The site on this HTH hxlR-type domain-containing protein poses a problem of mixed chemistry. Arginines, glutamates and a lysine lie among a few nonpolar residues, so an antibody Fv must accommodate both signs of charge while covering the hydrocarbon between them.

Target: MDEPKDIQPKVEKSFELIGKKWTGLIIYVLMSGPKRFSELNESIPALSRRLLTERIKELEDHGIVVRNVIPDRPIRSEYSLTQKGTELGKILGPISQWAESWVQD

Starting Fv: VH: EVQLVQSGAEVKKPGASVKVSCKASGYTFTSYNMHWVRQAPGQGLEWIGGIFTRSGRTVYRRKFQGRVTMTADTSTSTVYMELSSLRSEDTAVYYCARENDFGAFAVWGQGTLVTVSS VL: DVQVTQSPSSLSASVGDRVTITCRSSQSEHPEPLIEELSWYLHKPGKAPQLLIYEASNRASGVPDRFSGSGSGTDFTLTISSLQPEDFATYYCMQGLDFPMTFGQGTKVEIK

Folding the sequences together gives this model.
């Protein structure tokens, strides 16, 4: 087993982002497809609407999530993962199987 | 056309309960959350609470906690609000309103006058 | 809870006047202003409230161009560029950011 290496700056930045409460769970929920704001809020009931807004805006700024405004009647909007976000979500997806095996109720 | 149609006016005595209905049409009922807002005579608009129509989960303004119950019947696309232990200050017009994707109420019911008098 | 405070509480104006109403929200402990869920309503007695502006600056469908919204952070403005006879009403701002959703106390616009 090799000696531990210094943490790479890009890896550190990645953990600063996904290490914030709720961020990984938002990405995880969006893996099942586009969601409206209210659907995200309902999926994560403990997450306040204000904090959800902040986390989503941060994810948009990092190019992980995109907001699509749909010109229907009435006008609608939804959030979805970008390619960057989908790749990150695939890394997070296996957490469900790990949690089923190791996390106690 | 998206519409919210409320039940008719009610006259109640102090201590009674009232149950107001709001029937939705023209959209997928479980896709949008519903809220209740009232206006007492000479007062501003006051948010009472909301219901997540898909799950039935509710959130109430603290002053109504324990006196208000909101329910959703997906088979009839109808939301109900029941307010118990009525007082004269509960005299108001009660509105249901549908929350849009932008945190705003673009669709409102016509309002239901509830009068509480001895 | 997030509170919103409107100013003024009432005003008198003539048809054709430019009217400005302000709404200020209490800021939470979060350092960044996230106020995309601030909306404005027009309300006349005997009618349901009418959405004018959503997400601070977007006009709702069917709302005339004389209505505009602006602002960010904690300070928001509704402007009516040229007041019309049908615009005499009470106006409310609302924050839909967190529960409980809260309305401003209202601004009554009356004919001078």
């Amino acid at each position: 087993m090799d000696e531990p290496k210094d943490i790479q700056p890009k890896v550190e930045k990645s953990f600063e982002l996904i290490g914030k409460k709720w961020t990984g769970l938002i990405i995880y929920v969006l893996m099942s497809g586009p969601k409206r704001f209210s659907e995200l809020n309902e999926s994560i009931p403990a997450l306040s609407r204000r904090l959800l807004t902040e986390r989503i805006k941060e994810l948009e700024d990092h190019g992980i999530v995109v907001r699509n405004v749909i010109p229907d009647r009435p006008i609608r909007s939804e959030y979805s993962l970008t390619q960057k976000g989908t790749e990150l979500g695939k890394i997070l997806g296996p957490i469900s199987q790990w949690a089923e095996s190791w996390v106690q109720d | 056309e998206v519409q919210l149609v409320q039940s008719g006016a009610e006259v109640k005595k102090p201590g009674a309960s009232v149950k107001v209905s709001c029937k939705a049409s023209g959209y997928t009922f479980t896709s949008y959350n519903m809220h209740w807002v009232r206006q007492a005579p000479g007062q501003g608009l006051e948010w009472i609470g909301g219901i997540f129509t898909r799950s039935g989960r509710t959130v109430y303004r603290r002053k109504f906690q324990g006196r208000v119950t909101m329910t959703a019947d997906t088979s009839t696309s109808t939301v109900y609000m029941e307010l118990s232990s009525l007082r004269s200050e509960d005299t108001a017009v009660y509105y249901c309103a549908r929350e849009n994707d932008f945190g705003a109420f673009a669709v409102w019911g016509q309002g239901t006058l509830v009068t509480v008098s001895s | 809870d997030v509170q919103v405070t409107q100013s003024p509480s009432s005003l008198s104006a003539s048809v054709g006047d430019r009217v400005t109403i302000t709404c200020r929200s209490s800021q939470s402990e979060h350092p960044e202003p996230l106020i995309e869920e601030l909306s404005w309503y027009l309300h006349k007695p005997g009618k349901a409230p009418q959405l004018l502006i959503y997400e601070a600056s977007n006009r709702a469908s069917g709302v005339p161009d004389r209505f505009s919204g602006s602002g960010s952070g904690t300070d928001f403005t509704l402007t009516i560029s040229s007041l019309q006879p049908e615009d005499f009403a009470t106006y409310y701002c609302m924050q839909g950011l967190d529960f409980p959703m809260t309305f401003g106390q209202g601004t009554k616009v009356e004919i001078k």

All structures and effects described here come from computation, and none has been checked by experiment. Numbering is sequential along each chain. Each mutant is compared with the template, the best design so far.

In the first template, heavy-chain CDR-H2 meets target E42, while CDR-H3 reaches target R36, R49, R67 and I75 to S77. The light chain mainly faces the helical stretch from target R49 to K57.

At first pass, heavy-chain S55H is predicted to hurt binding badly. The CDR-H2 serine hydrogen-bonds to target E42 through both backbone and side chain. The mutant cannot be placed reliably on the target, so we can only infer that a bulky ring fits poorly where the small hydroxyl sits.

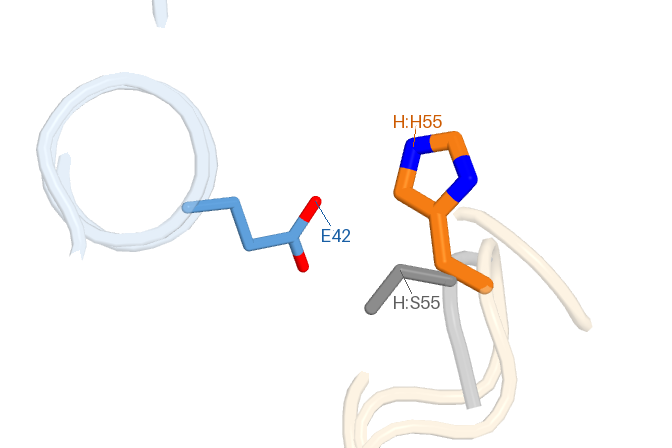
Heavy-chain S55H beside target E42, with the old side chain gray, the new one orange and target residues blue. These views use one predicted model apiece and draw its polar contacts as dashes; the discussion ignores those that don't recur across predictions.

Heavy-chain F52H is worth a look, because it severely impairs predicted binding. This CDR-H2 phenylalanine rests against target E42. Histidine is smaller and more polar and may cover the glutamate's carbon atoms less well, although the mutant's binding geometry is too uncertain to tell.

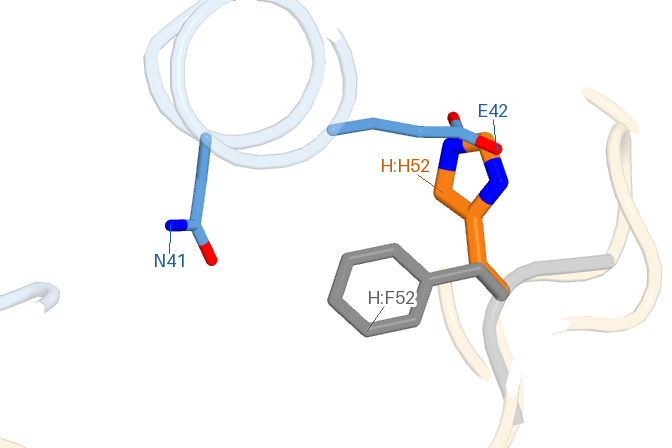
Heavy-chain F52H laid onto the template's pose, near target N41 and E42.

The heavy-chain F102M mutant is modelled to engage the target far less strongly than the template does. From CDR-H3, the phenylalanine touches target R67, I75, R76 and S77 together. No dependable arrangement emerges with methionine, whose flexible chain is presumably a poor replacement for a flat, rigid ring.

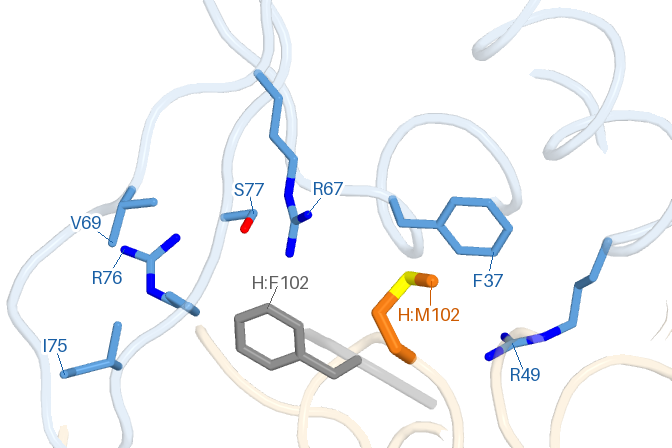
Heavy-chain F102M among target residues including R67, I75, R76 and S77.

If light-chain E37F is introduced, binding is expected to improve. This CDR-L1 position gives up a salt bridge to target R49 and settles against the target's own F37. Light-chain H30 gains a backbone hydrogen bond to target R50 and light-chain P33 meets target T53, while light-chain D98 loses contact with target R50. Aromatic packing seems to be worth more here than the ion pair. The mutant becomes the template.

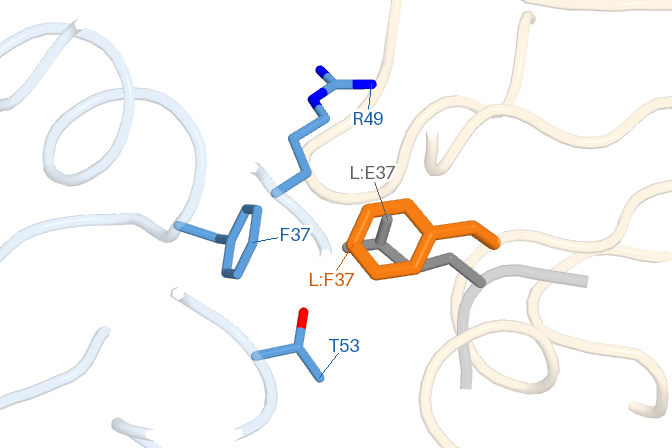
Light-chain E37F with target F37, R49 and T53.

Light-chain P33L outperforms the template in predicted binding. Proline at this CDR-L1 position reaches only target T53, whereas leucine spans T53, E54 and K57, probably exploiting the hydrocarbon stems of the charged residues. Light-chain E29 adds a backbone hydrogen bond to target R50, although heavy-chain D101 loses its packing and salt bridge with target R36. The leucine is carried forward.

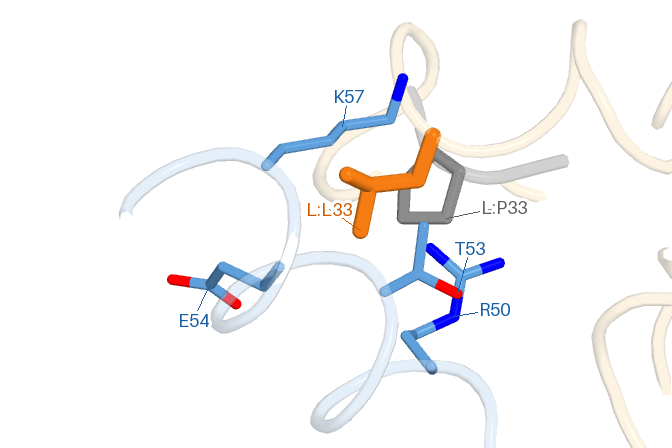
Light-chain P33L with target R50, T53, E54 and K57.

The model estimates that heavy-chain N33V + light-chain G96S + light-chain F99Y boosts binding. In CDR-H1, valine only grazes target S38, as asparagine does. In CDR-L3, position 96 keeps its backbone hydrogen bond to target R49, and position 99 still lies against that arginine. Heavy-chain D101 gains a hydrogen bond to target S77. These small shifts single out no one substitution, and all three enter the template.

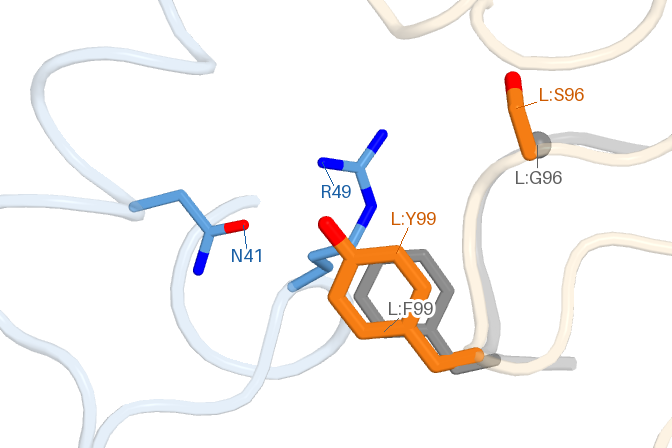
Light-chain G96S + F99Y with target N41 and R49.

A quick look at heavy-chain F52G + heavy-chain R54Y + light-chain M101Y shows a large loss of predicted binding. Glycine nearly abandons target E42, tyrosine at 54 forfeits the arginine's salt bridge to it, and heavy-chain S55 loses its backbone bond there. In CDR-L3, the new Y101 hydrogen-bonds to target R49. A loosened hold on E42 is a plausible cause, but the three effects cannot be separated.

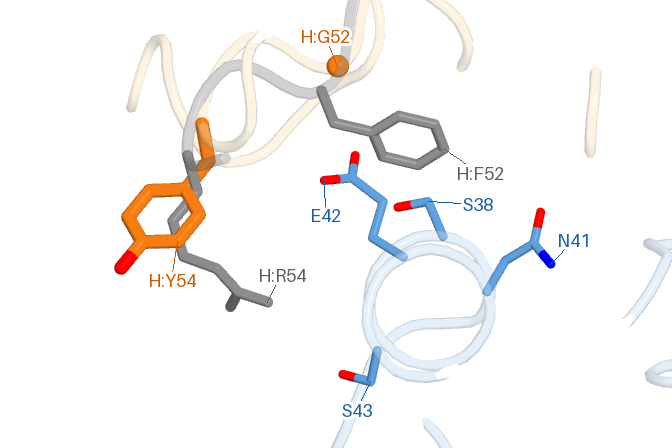
Heavy-chain F52G + R54Y with target S38, N41, E42 and S43.

Heavy-chain D101S deserves attention because it impairs computed binding. In CDR-H3, serine preserves the packing against target R76 and S77 and the bond to the S77 backbone, but drops a further hydrogen bond to S77. Neighboring heavy-chain F102 shifts from target F37 and Y79 toward I75 and R76. The carboxylate, with two accepting oxygens, may hold this loop better.

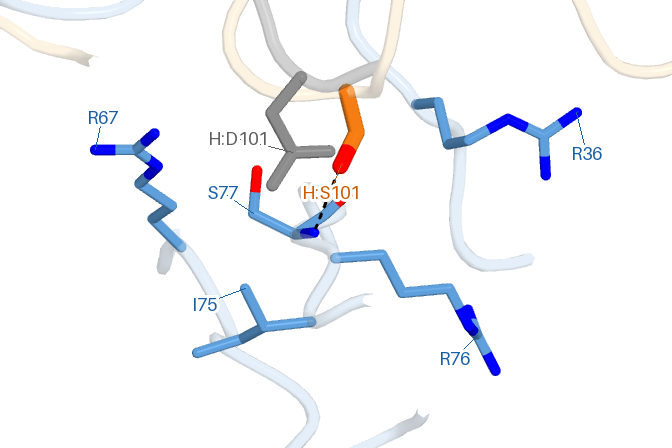
Heavy-chain D101S with target R36, R67, I75, R76 and S77.

The heavy-chain F52K mutant is predicted to engage the target much less strongly than the template. Lysine beside target E42 looks attractive on charge alone, and it does maintain contact. However, heavy-chain R54 loses its salt bridge to E42, and light-chain L97 its backbone bond to target R49. A second cation may disturb a pairing that the neutral ring supports.

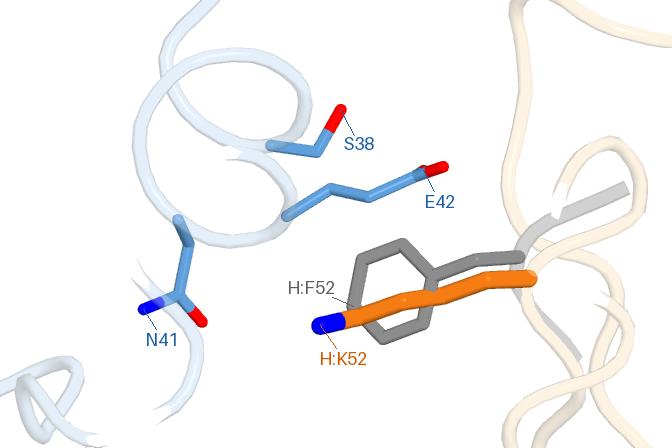
Heavy-chain F52K with target S38, N41 and E42.

If heavy-chain F52P + E99D + A106D is introduced, binding is expected to weaken. Proline still touches target E42, but heavy-chain S55 loses its backbone bond to that residue. In CDR-H3, the shorter acid at 99 no longer bridges to target R49, and aspartate at 106 largely withdraws from target P74. Any of these could contribute.

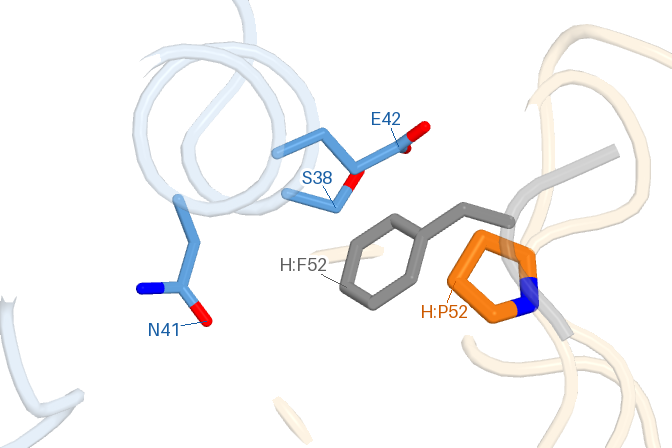
Heavy-chain F52P with target S38, N41 and E42.

Heavy-chain E99T underperforms the template in modelled binding. The salt bridge to target R49 disappears and threonine finds no lasting partner, although the heavy-chain F102 backbone picks up a bond to R49. Since aspartate also loses this contact, glutamate's reach probably matters along with its charge.

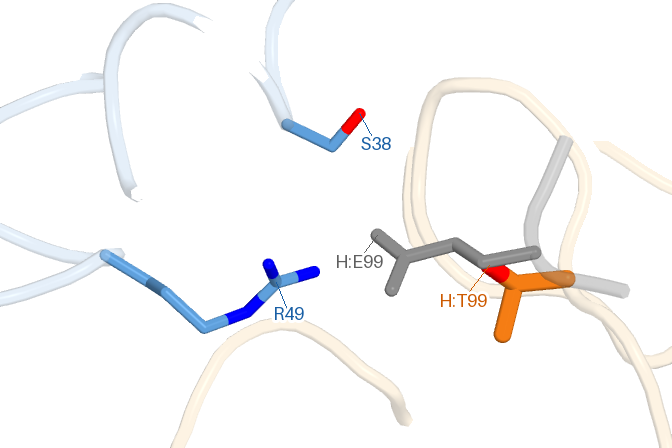
Heavy-chain E99T with target S38 and R49.

By the model's estimate, light-chain L33G diminishes binding. Leucine covers target T53, E54 and K57, while glycine merely brushes T53 and K57. The light-chain H30 bond to target R50 and the light-chain E36 salt bridge to target R67 also go. Leucine now beats both proline and glycine, suggesting that this position needs a nonpolar side chain that extends across the helix.

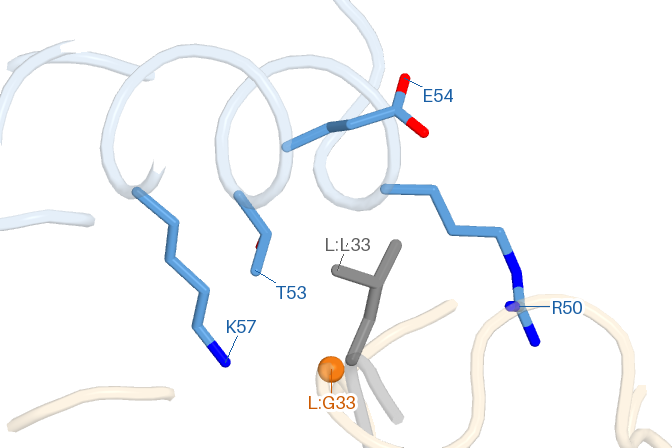
Light-chain L33G with target R50, T53, E54 and K57.

On a quick pass, heavy-chain V33Q seems neutral for predicted binding. It exchanges a marginal contact with target S38 for an equally marginal one with target R49. Heavy-chain F52 gains contact with target N41, and light-chain L97 loses its backbone bond to R49. Neither side chain appears to contribute much directly, and the template keeps valine.

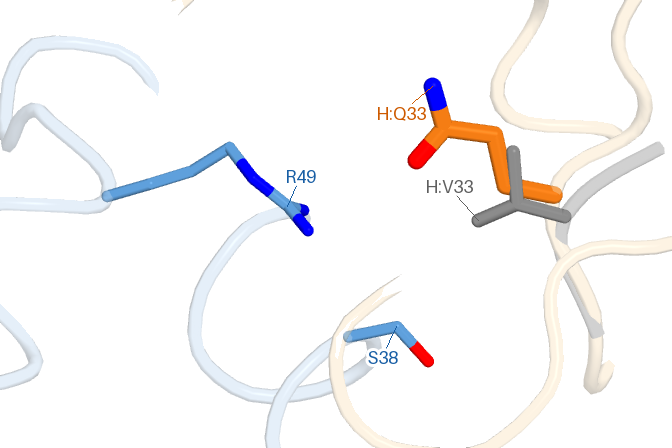
Heavy-chain V33Q with target S38 and R49.

Light-chain M101Y alone merits a look, because it impairs predicted binding. Methionine scarcely reaches target R49, whereas tyrosine presses against it and forms a hydrogen bond. Yet light-chain E29 and H30 lose their backbone bonds to target R50, and light-chain L97 stops packing against R49. The larger ring may buy its contacts by displacing others.

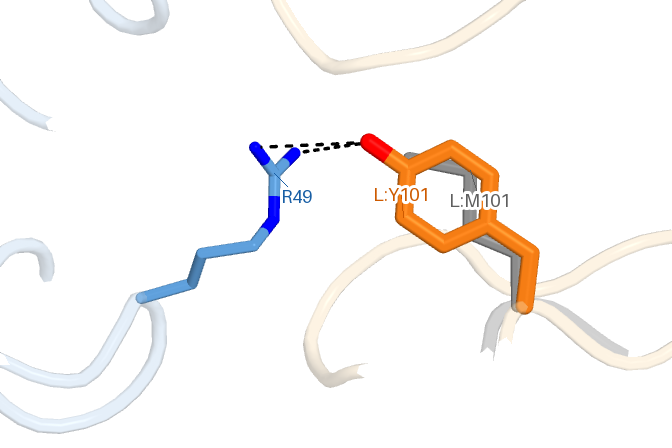
Light-chain M101Y with target R49.

The heavy-chain N100I mutant is computed to engage the target about as strongly as the template. Both side chains at this CDR-H3 position lie against target P74. Heavy-chain V2 and R98 join them, and heavy-chain R54 pairs with target E39. These gains may offset the salt bridges lost from heavy-chain E99 to target R49 and light-chain E36 to target R67. Asparagine stays.

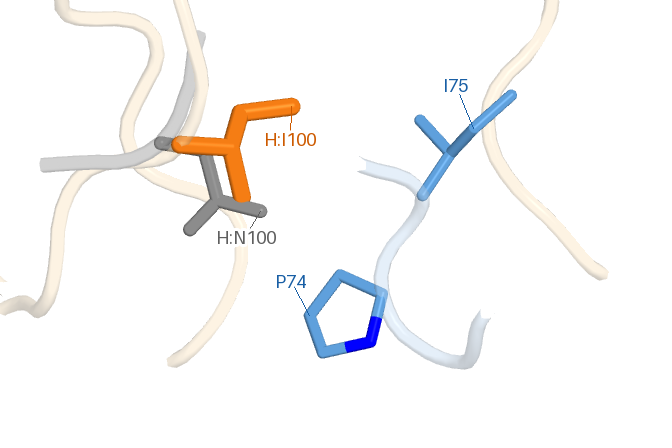
Heavy-chain N100I with target P74 and I75.

If heavy-chain A106D is introduced alone, binding is expected to improve. Aspartate touches target P74 less than alanine does, so its own contacts do not explain the gain. The effect may pass through CDR-H3: heavy-chain D101 recovers its salt bridge to target R36 while losing a bond to S77, and heavy-chain F102 trades target F37 and Y79 for V69. The substitution is kept, and the earlier loss with heavy-chain F52P + E99D + A106D probably arises from its companions.

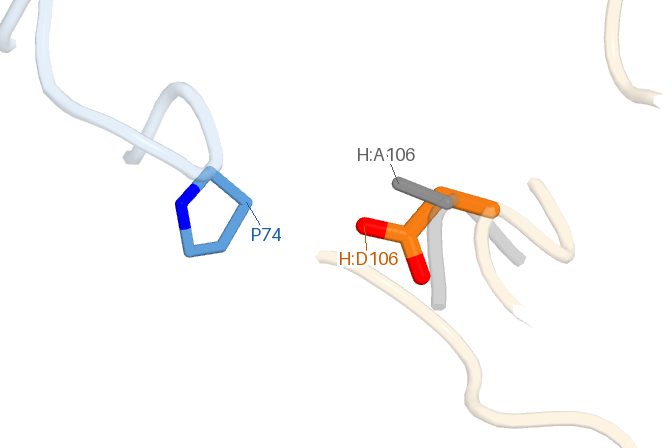
Heavy-chain A106D with target P74.

The best design combines heavy-chain N33V + A106D with light-chain P33L + E37F + G96S + F99Y. It is predicted to bind far better than the start, with a confidently modelled interface.

Final Fv: VH: EVQLVQSGAEVKKPGASVKVSCKASGYTFTSYVMHWVRQAPGQGLEWIGGIFTRSGRTVYRRKFQGRVTMTADTSTSTVYMELSSLRSEDTAVYYCARENDFGAFDVWGQGTLVTVSS VL: DVQVTQSPSSLSASVGDRVTITCRSSQSEHPELLIEFLSWYLHKPGKAPQLLIYEASNRASGVPDRFSGSGSGTDFTLTISSLQPEDFATYYCMQSLDYPMTFGQGTKVEIK

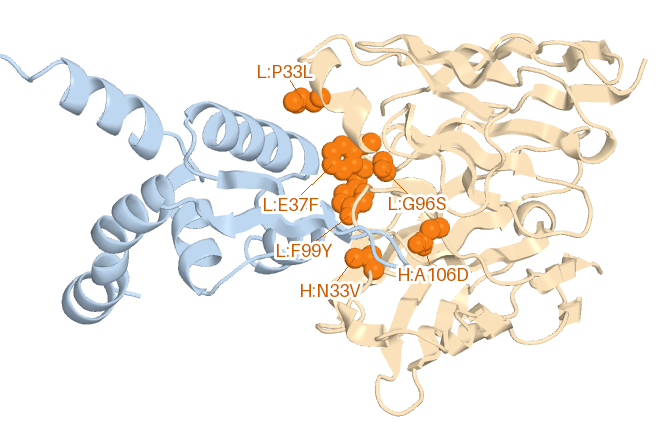
The final complex, with the target pale blue, the binder pale orange and side chains that differ from the start as orange spheres.

The predictions favor nonpolar side chains at selected points on this charged surface: phenylalanine at light-chain 37 against target F37, leucine at light-chain 33 across target T53, E54 and K57, and phenylalanines at heavy-chain 52 and 102. Around target E42, they favor keeping the small hydroxyl of heavy-chain S55 and, less certainly, the charge of heavy-chain R54. In CDR-H3 they prefer acids: glutamate at 99 for target R49, aspartate at 101 for target R36 and S77, and aspartate at 106, whose benefit appears indirect.

They disfavor replacing those heavy-chain rings, even with a complementary charge, trimming the side chains that reach the target, and putting tyrosine at light-chain 101. In these models, a new contact has to be weighed against what the neighboring residues give up.